# A nanobody against a tetratricopeptide repeat protein

The starting design was a 125-residue nanobody (VHH), modelled on a largely helical surface of a tetratricopeptide repeat protein from an unclassified Candidatus Omnitrophota bacterium. The target sequence may be a single domain.

Target: MTREETRDFEILFFERLVKENPNYIDALILLAEVYTKNGLYEKGLQIDKRLAKLKTEDPIVHYNLACSFALVGEKDEAIVALKKAIEFGYTDFEHLKQDQDFKALRDDPRFQSLLLGKLRKSPRRN

Starting nanobody: DVQLVESGGGLVNPGGSLRLSCAASGRTPRNYLMGWFRQAPGKEREFVVAILSIGGRYDAVSLEGRFTISRDNAKNTVYLQINSLRPEDTAVYYCASRGFTFTPPRGVEFGPDYWGQGTLVTVSS

The two are predicted to dock like this:
């Protein structure tokens, strides 16, 4: 099979699975990943929005939504989603700092403030 | 590596039924999507039925109710049952499998796609 046929196969599997199981969280996660790894960022964003409606307080879901907003160039929405992820308990700021999905936000002062504020919470004085 | 071997194809009359088998050998991942596709002459390969396995939970989706999928975990084999066969069901039927691992926070790491060699189903007209 050619590369294009392989991509169509992956998408076909998971699109059908999600069509028949529209609220299946793990299937939605799989479809979003297939879209995103194939550069279909707008379709991946649509799935991440659905996940955020189904799992409204899940920090990982909001983190991934922020990634998808960043990938399509929606900086304001990416920052809003990232703040929600932190509010709901996202704590891996080292991963956030290194995550290439936020490349377009690297020099955004709002993104830098989120990283800097959390890094300052490390106590040095007792 | 996984190897997939289909069997059970053959010539059948319209209205008949057929059960195809796909035996998997090698290391089977804990999480996988496994299913059946078909390709009629001159047509693109199309989805028929799949089973998603995550942590021992199985969810099946089919093109239509005439196609059902089942799994024998002890034999590492999935079955495609085709009922009410029609001439347009004539095709080579392929078993396919893909393993994956969830990698929070971002996503999923997919393993390679495995395909069988196919088994021919011919429905007489």

All structures and effects on binding described here were computed, not measured. Numbering runs sequentially along each chain, not by an antibody scheme.

The nanobody's framework, CDR1 and CDR2 covered a hydrophobic patch around target Phe9, Phe13, Phe14 and Leu17. CDR3 lay across target Leu30 and Glu33 and reached on to Tyr63 and Asn64. Its Arg98 formed a salt bridge with target Glu10, and its Arg106 paired with target Asp48 and Asp101. Each variant was built on and compared with the current lead, initially this design.

## 1. Leu52Glu and Phe100Trp

With Leu52Glu in CDR2 and Phe100Trp in CDR3, computed binding fell sharply. Leu52 had packed against target Leu17, Tyr24 and Leu30, and Phe100 against Leu30. The variant could not be placed reliably. A charge among nonpolar side chains or an oversized ring could each have been responsible.

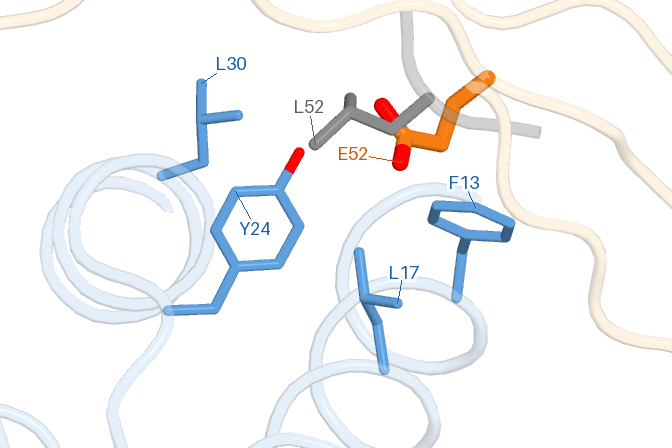
Leu52Glu near target Phe13, Leu17, Tyr24 and Leu30, with the old side chain gray, the new one orange and target residues blue. These views use one predicted model apiece and draw its polar contacts as dashes; a bond that most other predictions lack is treated as absent in the text.

## 2. Leu33Val and Arg98Trp

Combining Leu33Val in CDR1 with Arg98Trp in CDR3 was predicted to be severely damaging. Leu33 had rested on target Phe13 and Phe14, while Arg98 had paired with target Glu10. No dependable binding mode emerged. Tryptophan cannot form that salt bridge, a plausible cause, though it was not tested alone.

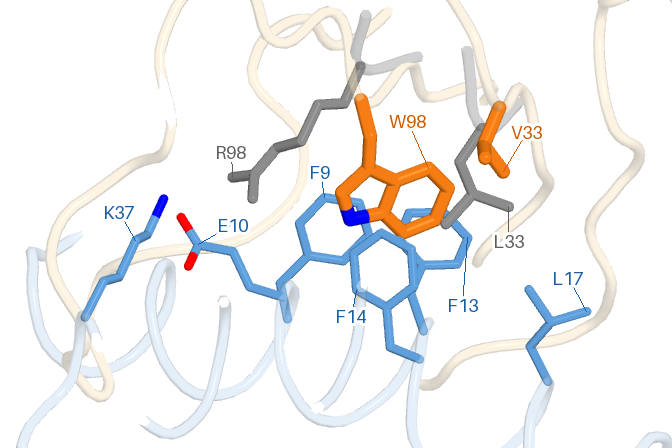
Arg98Trp and Leu33Val, laid onto the earlier design's pose, near target Phe9, Glu10, Phe13 and Phe14.

## 3. Gly35Thr and Leu52Ala

The variant carrying Gly35Thr in CDR1 and Leu52Ala ranked lower. Gly35 had only grazed target Phe13, and threonine found no consistent partner. Ala52 met Phe13 but lacked leucine's contacts with target Leu17, Tyr24 and Leu30. The nanobody shifted, perhaps because of lost bulk at 52, added bulk at 35, or both.

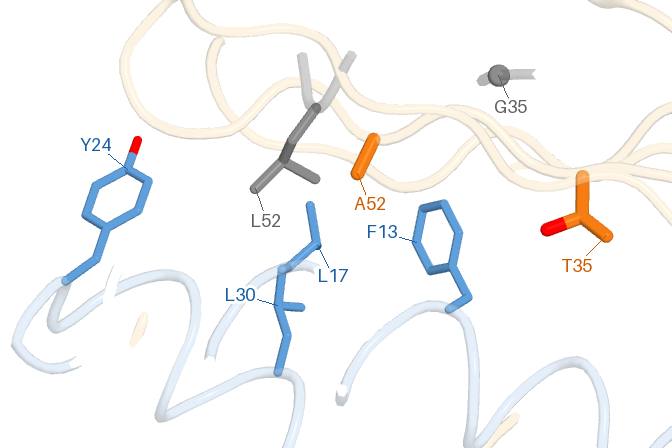
Leu52Ala and Gly35Thr with target Phe13, Leu17, Tyr24 and Leu30.

## 4. Leu52Ile

Leu52Ile alone was predicted to be tolerated, with no clear gain. Isoleucine packed against target Phe13 and Phe14 instead of Leu17, Tyr24 and Leu30. An equally large hydrophobic side chain apparently could use either part of the patch. Leucine was retained.

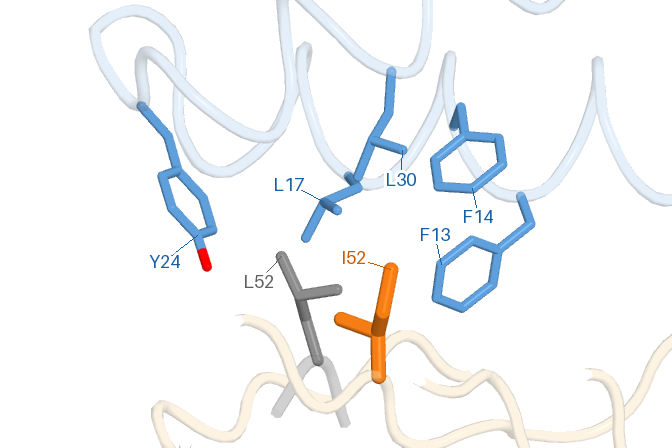
Leu52Ile among target Phe13, Phe14, Leu17, Tyr24 and Leu30.

## 5. Gly35Tyr

Computed binding went down with Gly35Tyr. Glycine had sat just within reach of target Phe13, and with tyrosine the arrangement of the complex became uncertain. There was probably too little room for a ring.

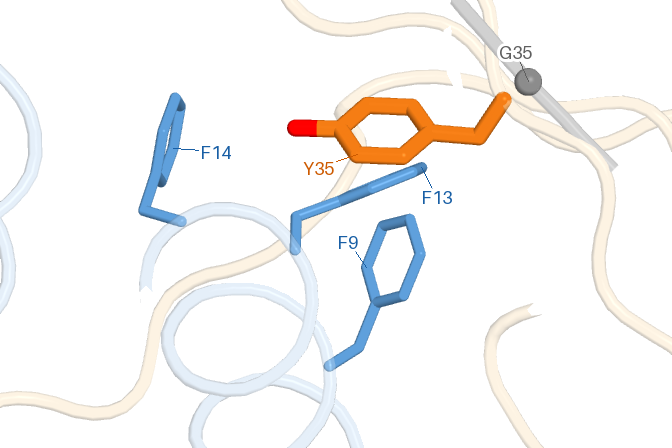
Gly35Tyr, laid onto the earlier design's pose, beside target Phe9, Phe13 and Phe14.

## 6. Phe110Leu

Phe110Leu in CDR3 was expected to give a stronger binder, and this variant became the current lead. Phenylalanine had touched target Phe14, Leu30, Glu33 and Val34, whereas leucine kept only Glu33. Elsewhere, nanobody Leu33 and Phe47 picked up target Phe9, while Phe37 lost target Leu12 and Phe13. The local contacts did not explain the gain.

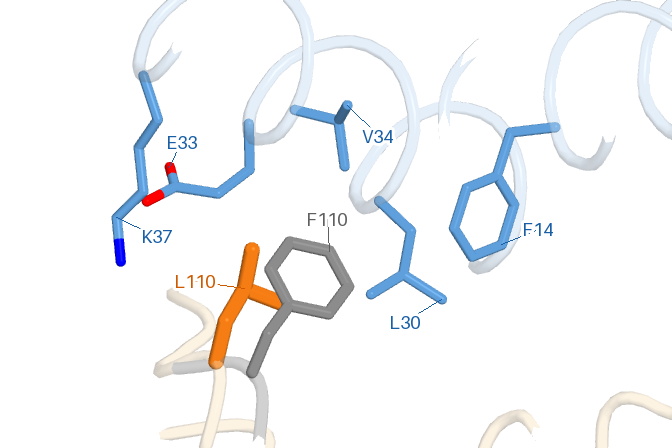
Phe110Leu with target Phe14, Leu30, Glu33, Val34 and Lys37.

## 7. Leu52Ser and Arg106Glu

Leu52Ser together with Arg106Glu in CDR3 ranked far lower. In the current lead, Leu52 lay against target Phe13 and Phe14, and Arg106 only brushed target Ile60. The variant had no trustworthy placement. Serine removed hydrophobic bulk, and glutamate may have been repelled by arginine's earlier partners, target Asp48 and Asp101.

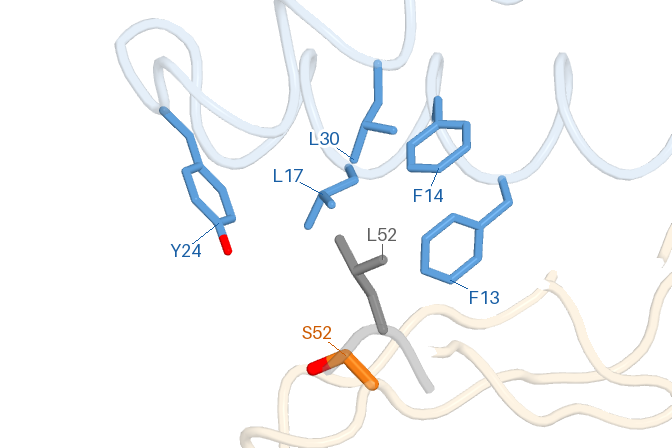
Leu52Ser, laid onto the earlier design's pose, near target Phe13, Phe14, Leu17, Tyr24 and Leu30.

## 8. Leu33Tyr and Ile54Tyr

Leu33Tyr and the CDR2 replacement Ile54Tyr made for a much weaker predicted binder. Tyr33 kept target Phe9 and Phe13, lost Phe14 and hydrogen-bonded to Glu10. Tyr54 left isoleucine's partner, target Asp26, to pack against Leu17 and Tyr24 and hydrogen-bond to Glu20 and Asn21. The nanobody moved, suggesting that the new bonds came at the expense of overall fit.

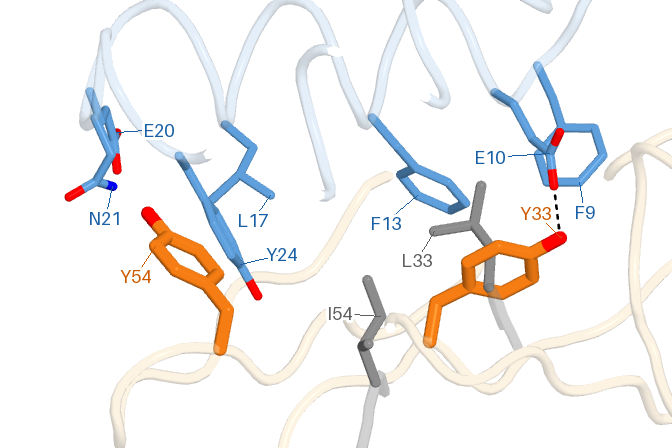
Leu33Tyr and Ile54Tyr with target Phe9, Glu10, Phe13, Leu17, Glu20, Asn21 and Tyr24.

## 9. Pro105Tyr

Pro105Tyr in CDR3 left computed binding essentially unchanged. In this lead, proline barely reached target Ile60. Tyrosine packed against target His95, but nanobody Phe102 lost target Leu30, possibly offsetting the benefit. Proline stayed.

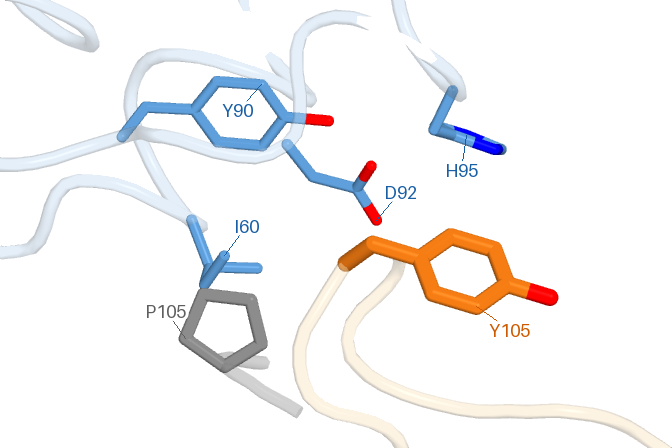
Pro105Tyr near target Ile60, Tyr90, Asp92 and His95, with the old binder laid onto the new pose.

## 10. Leu33Ile and Leu110Trp

Pairing Leu33Ile with Leu110Trp was predicted to be advantageous, and both passed into the current lead. Ile33 held target Phe13 and Phe14 but released Phe9. Where Leu110 had met only target Glu33, tryptophan packed against Phe14 and Leu30 and hydrogen-bonded to Glu33. Nanobody Pro105 also regained target Tyr63. An indole offers both a broad nonpolar face and an NH donor, which may suit this site, but neither replacement was tested separately.

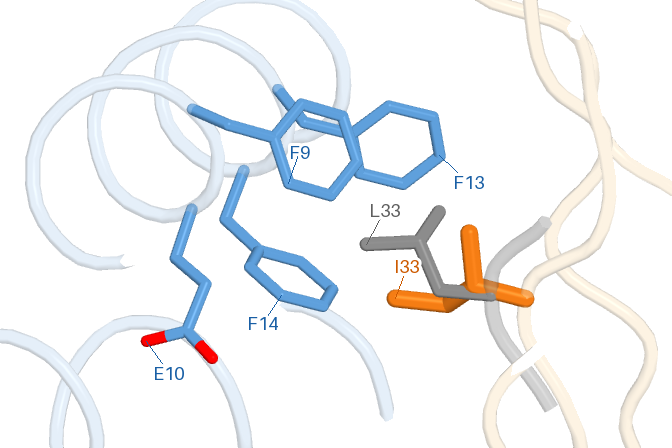
Leu33Ile with target Phe9, Glu10, Phe13 and Phe14.

## 11. Ala50Thr

Computed binding dropped steeply with Ala50Thr in CDR2. Both side chains touched target Phe13, but nanobody Phe47 lost that ring, and Trp110 lost its hydrogen bond to target Glu33. The branched, more polar threonine probably disturbed a snug fit.

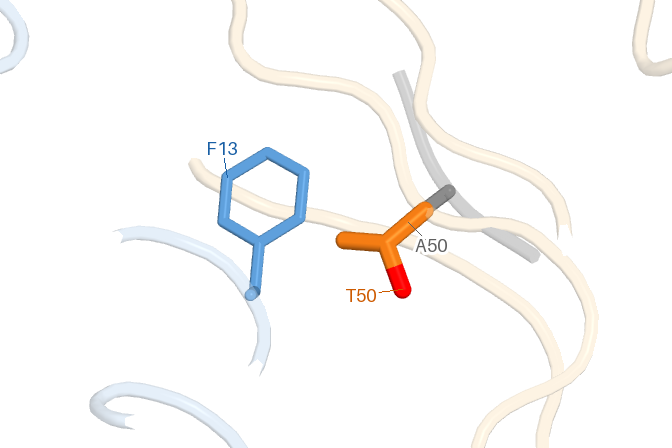
Ala50Thr against target Phe13.

## 12. Phe100Tyr

Phe100Tyr ranked far below the current lead. The ring still rested on target Leu30, but nanobody Leu52 lost target Leu17, and Arg106 lost its packing against target Asn64 and its hydrogen bond to Ser68. The added hydroxyl may have displaced CDR3, although the local contact offered no explanation.

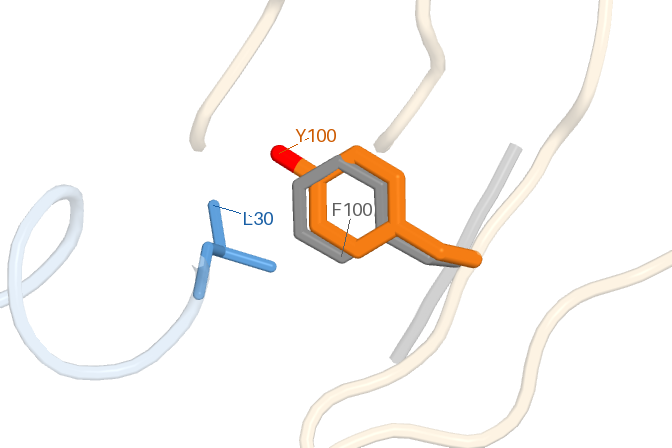
Phe100Tyr against target Leu30.

## 13. Phe100Pro and Pro105Thr

Together, Phe100Pro and Pro105Thr were predicted to be highly damaging. Pro100 kept phenylalanine's contact with target Leu30. In this lead, Pro105 had nestled among target Ile60, Tyr63, Tyr90 and His95, with a backbone hydrogen bond to Asn64. Threonine only skimmed target Ile60, Tyr63 and Asp92. Adding one proline and removing another could each have reshaped the loop.

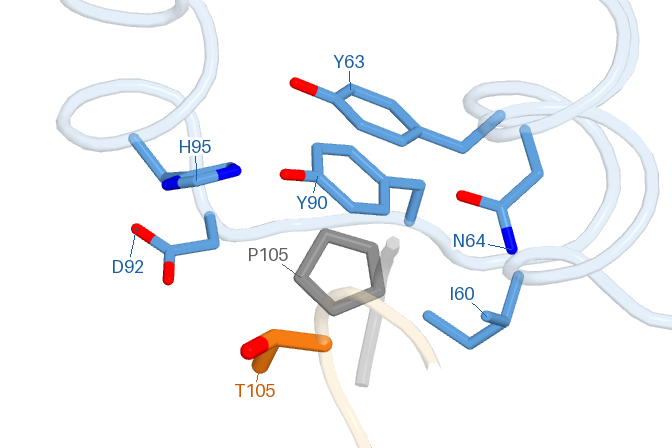
Pro105Thr with target Ile60, Tyr63, Asn64, Tyr90, Asp92 and His95.

## 14. Asp113Tyr

Computed binding went up with Asp113Tyr in CDR3, making this variant the current lead. Aspartate had scarcely contacted target Thr6, whereas tyrosine packed against it and hydrogen-bonded to target Glu10. Nanobody Trp110 also gained packing against target Glu33. Exchanging a negative charge for a neutral hydrogen-bond donor likely suited this acidic spot.

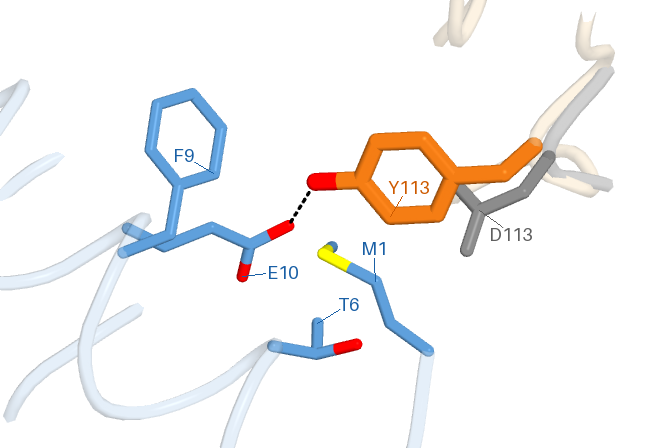
Asp113Tyr with target Met1, Thr6, Phe9 and Glu10.

## 15. Ile33Val and Ile51Leu

Ile33Val with Ile51Leu in CDR2 ranked about level with the current lead. Val33 kept target Phe13 and traded Phe14 for Phe9, while position 51 stayed at the margin of Phe13. Valine's acceptability here pointed toward Arg98Trp as the main problem in variant 2, although the backgrounds differed. Neither replacement was kept.

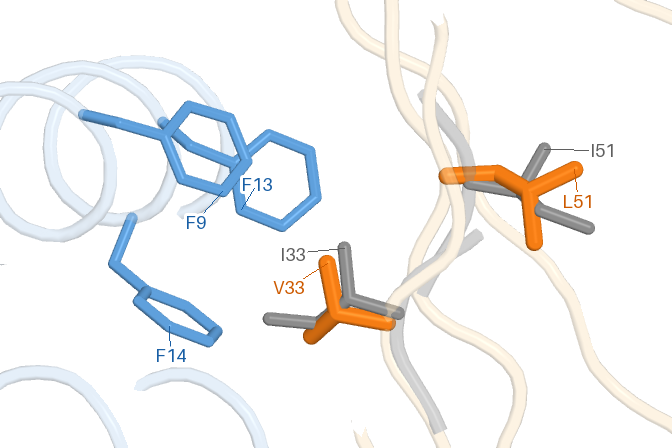
Ile33Val and Ile51Leu near target Phe9, Phe13 and Phe14.

## The best design and what the target wants

Variant 14 was the best overall. It carried Leu33Ile, Phe110Trp and Asp113Tyr, ranked far above the starting design and had a confidently predicted interface.

Final nanobody: DVQLVESGGGLVNPGGSLRLSCAASGRTPRNYIMGWFRQAPGKEREFVVAILSIGGRYDAVSLEGRFTISRDNAKNTVYLQINSLRPEDTAVYYCASRGFTFTPPRGVEWGPYYWGQGTLVTVSS

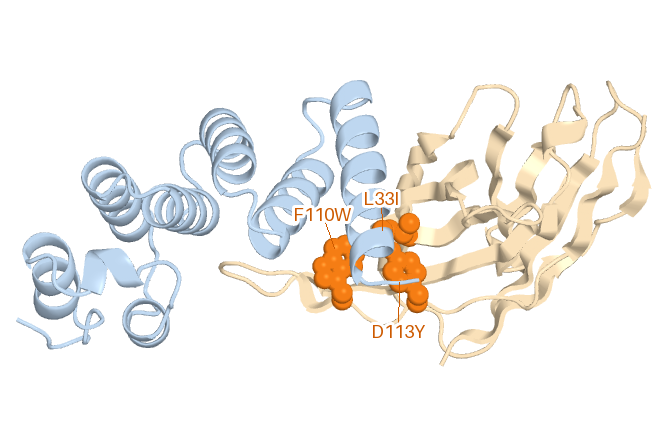
The final complex, with the target pale blue, the nanobody pale orange and side chains that differ from the start as orange spheres.

The predictions favored close hydrophobic packing around target Phe9, Phe13, Phe14 and Leu17. On the nanobody, that meant a medium aliphatic side chain at 33, leucine or isoleucine at 52, and very small residues at 35 and 50, flanked by framework Phe37 and Phe47.

In CDR3, they favored Phe100 against target Leu30, and Trp110, introduced alongside Ile33, spanning target Phe14, Leu30 and Glu33. The target's acidic residues were met by positive charges or neutral donors: Arg98 and Tyr113 at Glu10, and Arg106 at Asp48 and Asp101. Pro105 fitted beside target Tyr63 and Tyr90, though tyrosine was tolerated there in an earlier lead.

The clearest things to avoid, by prediction, were tyrosine at nanobody position 35 or 100, threonine at 50 and aspartate at 113. Small or polar residues at 52, tyrosines at 33 and 54, loss of either CDR3 arginine, tryptophan or proline at 100, and threonine at 105 were also disfavored, but only as parts of paired replacements.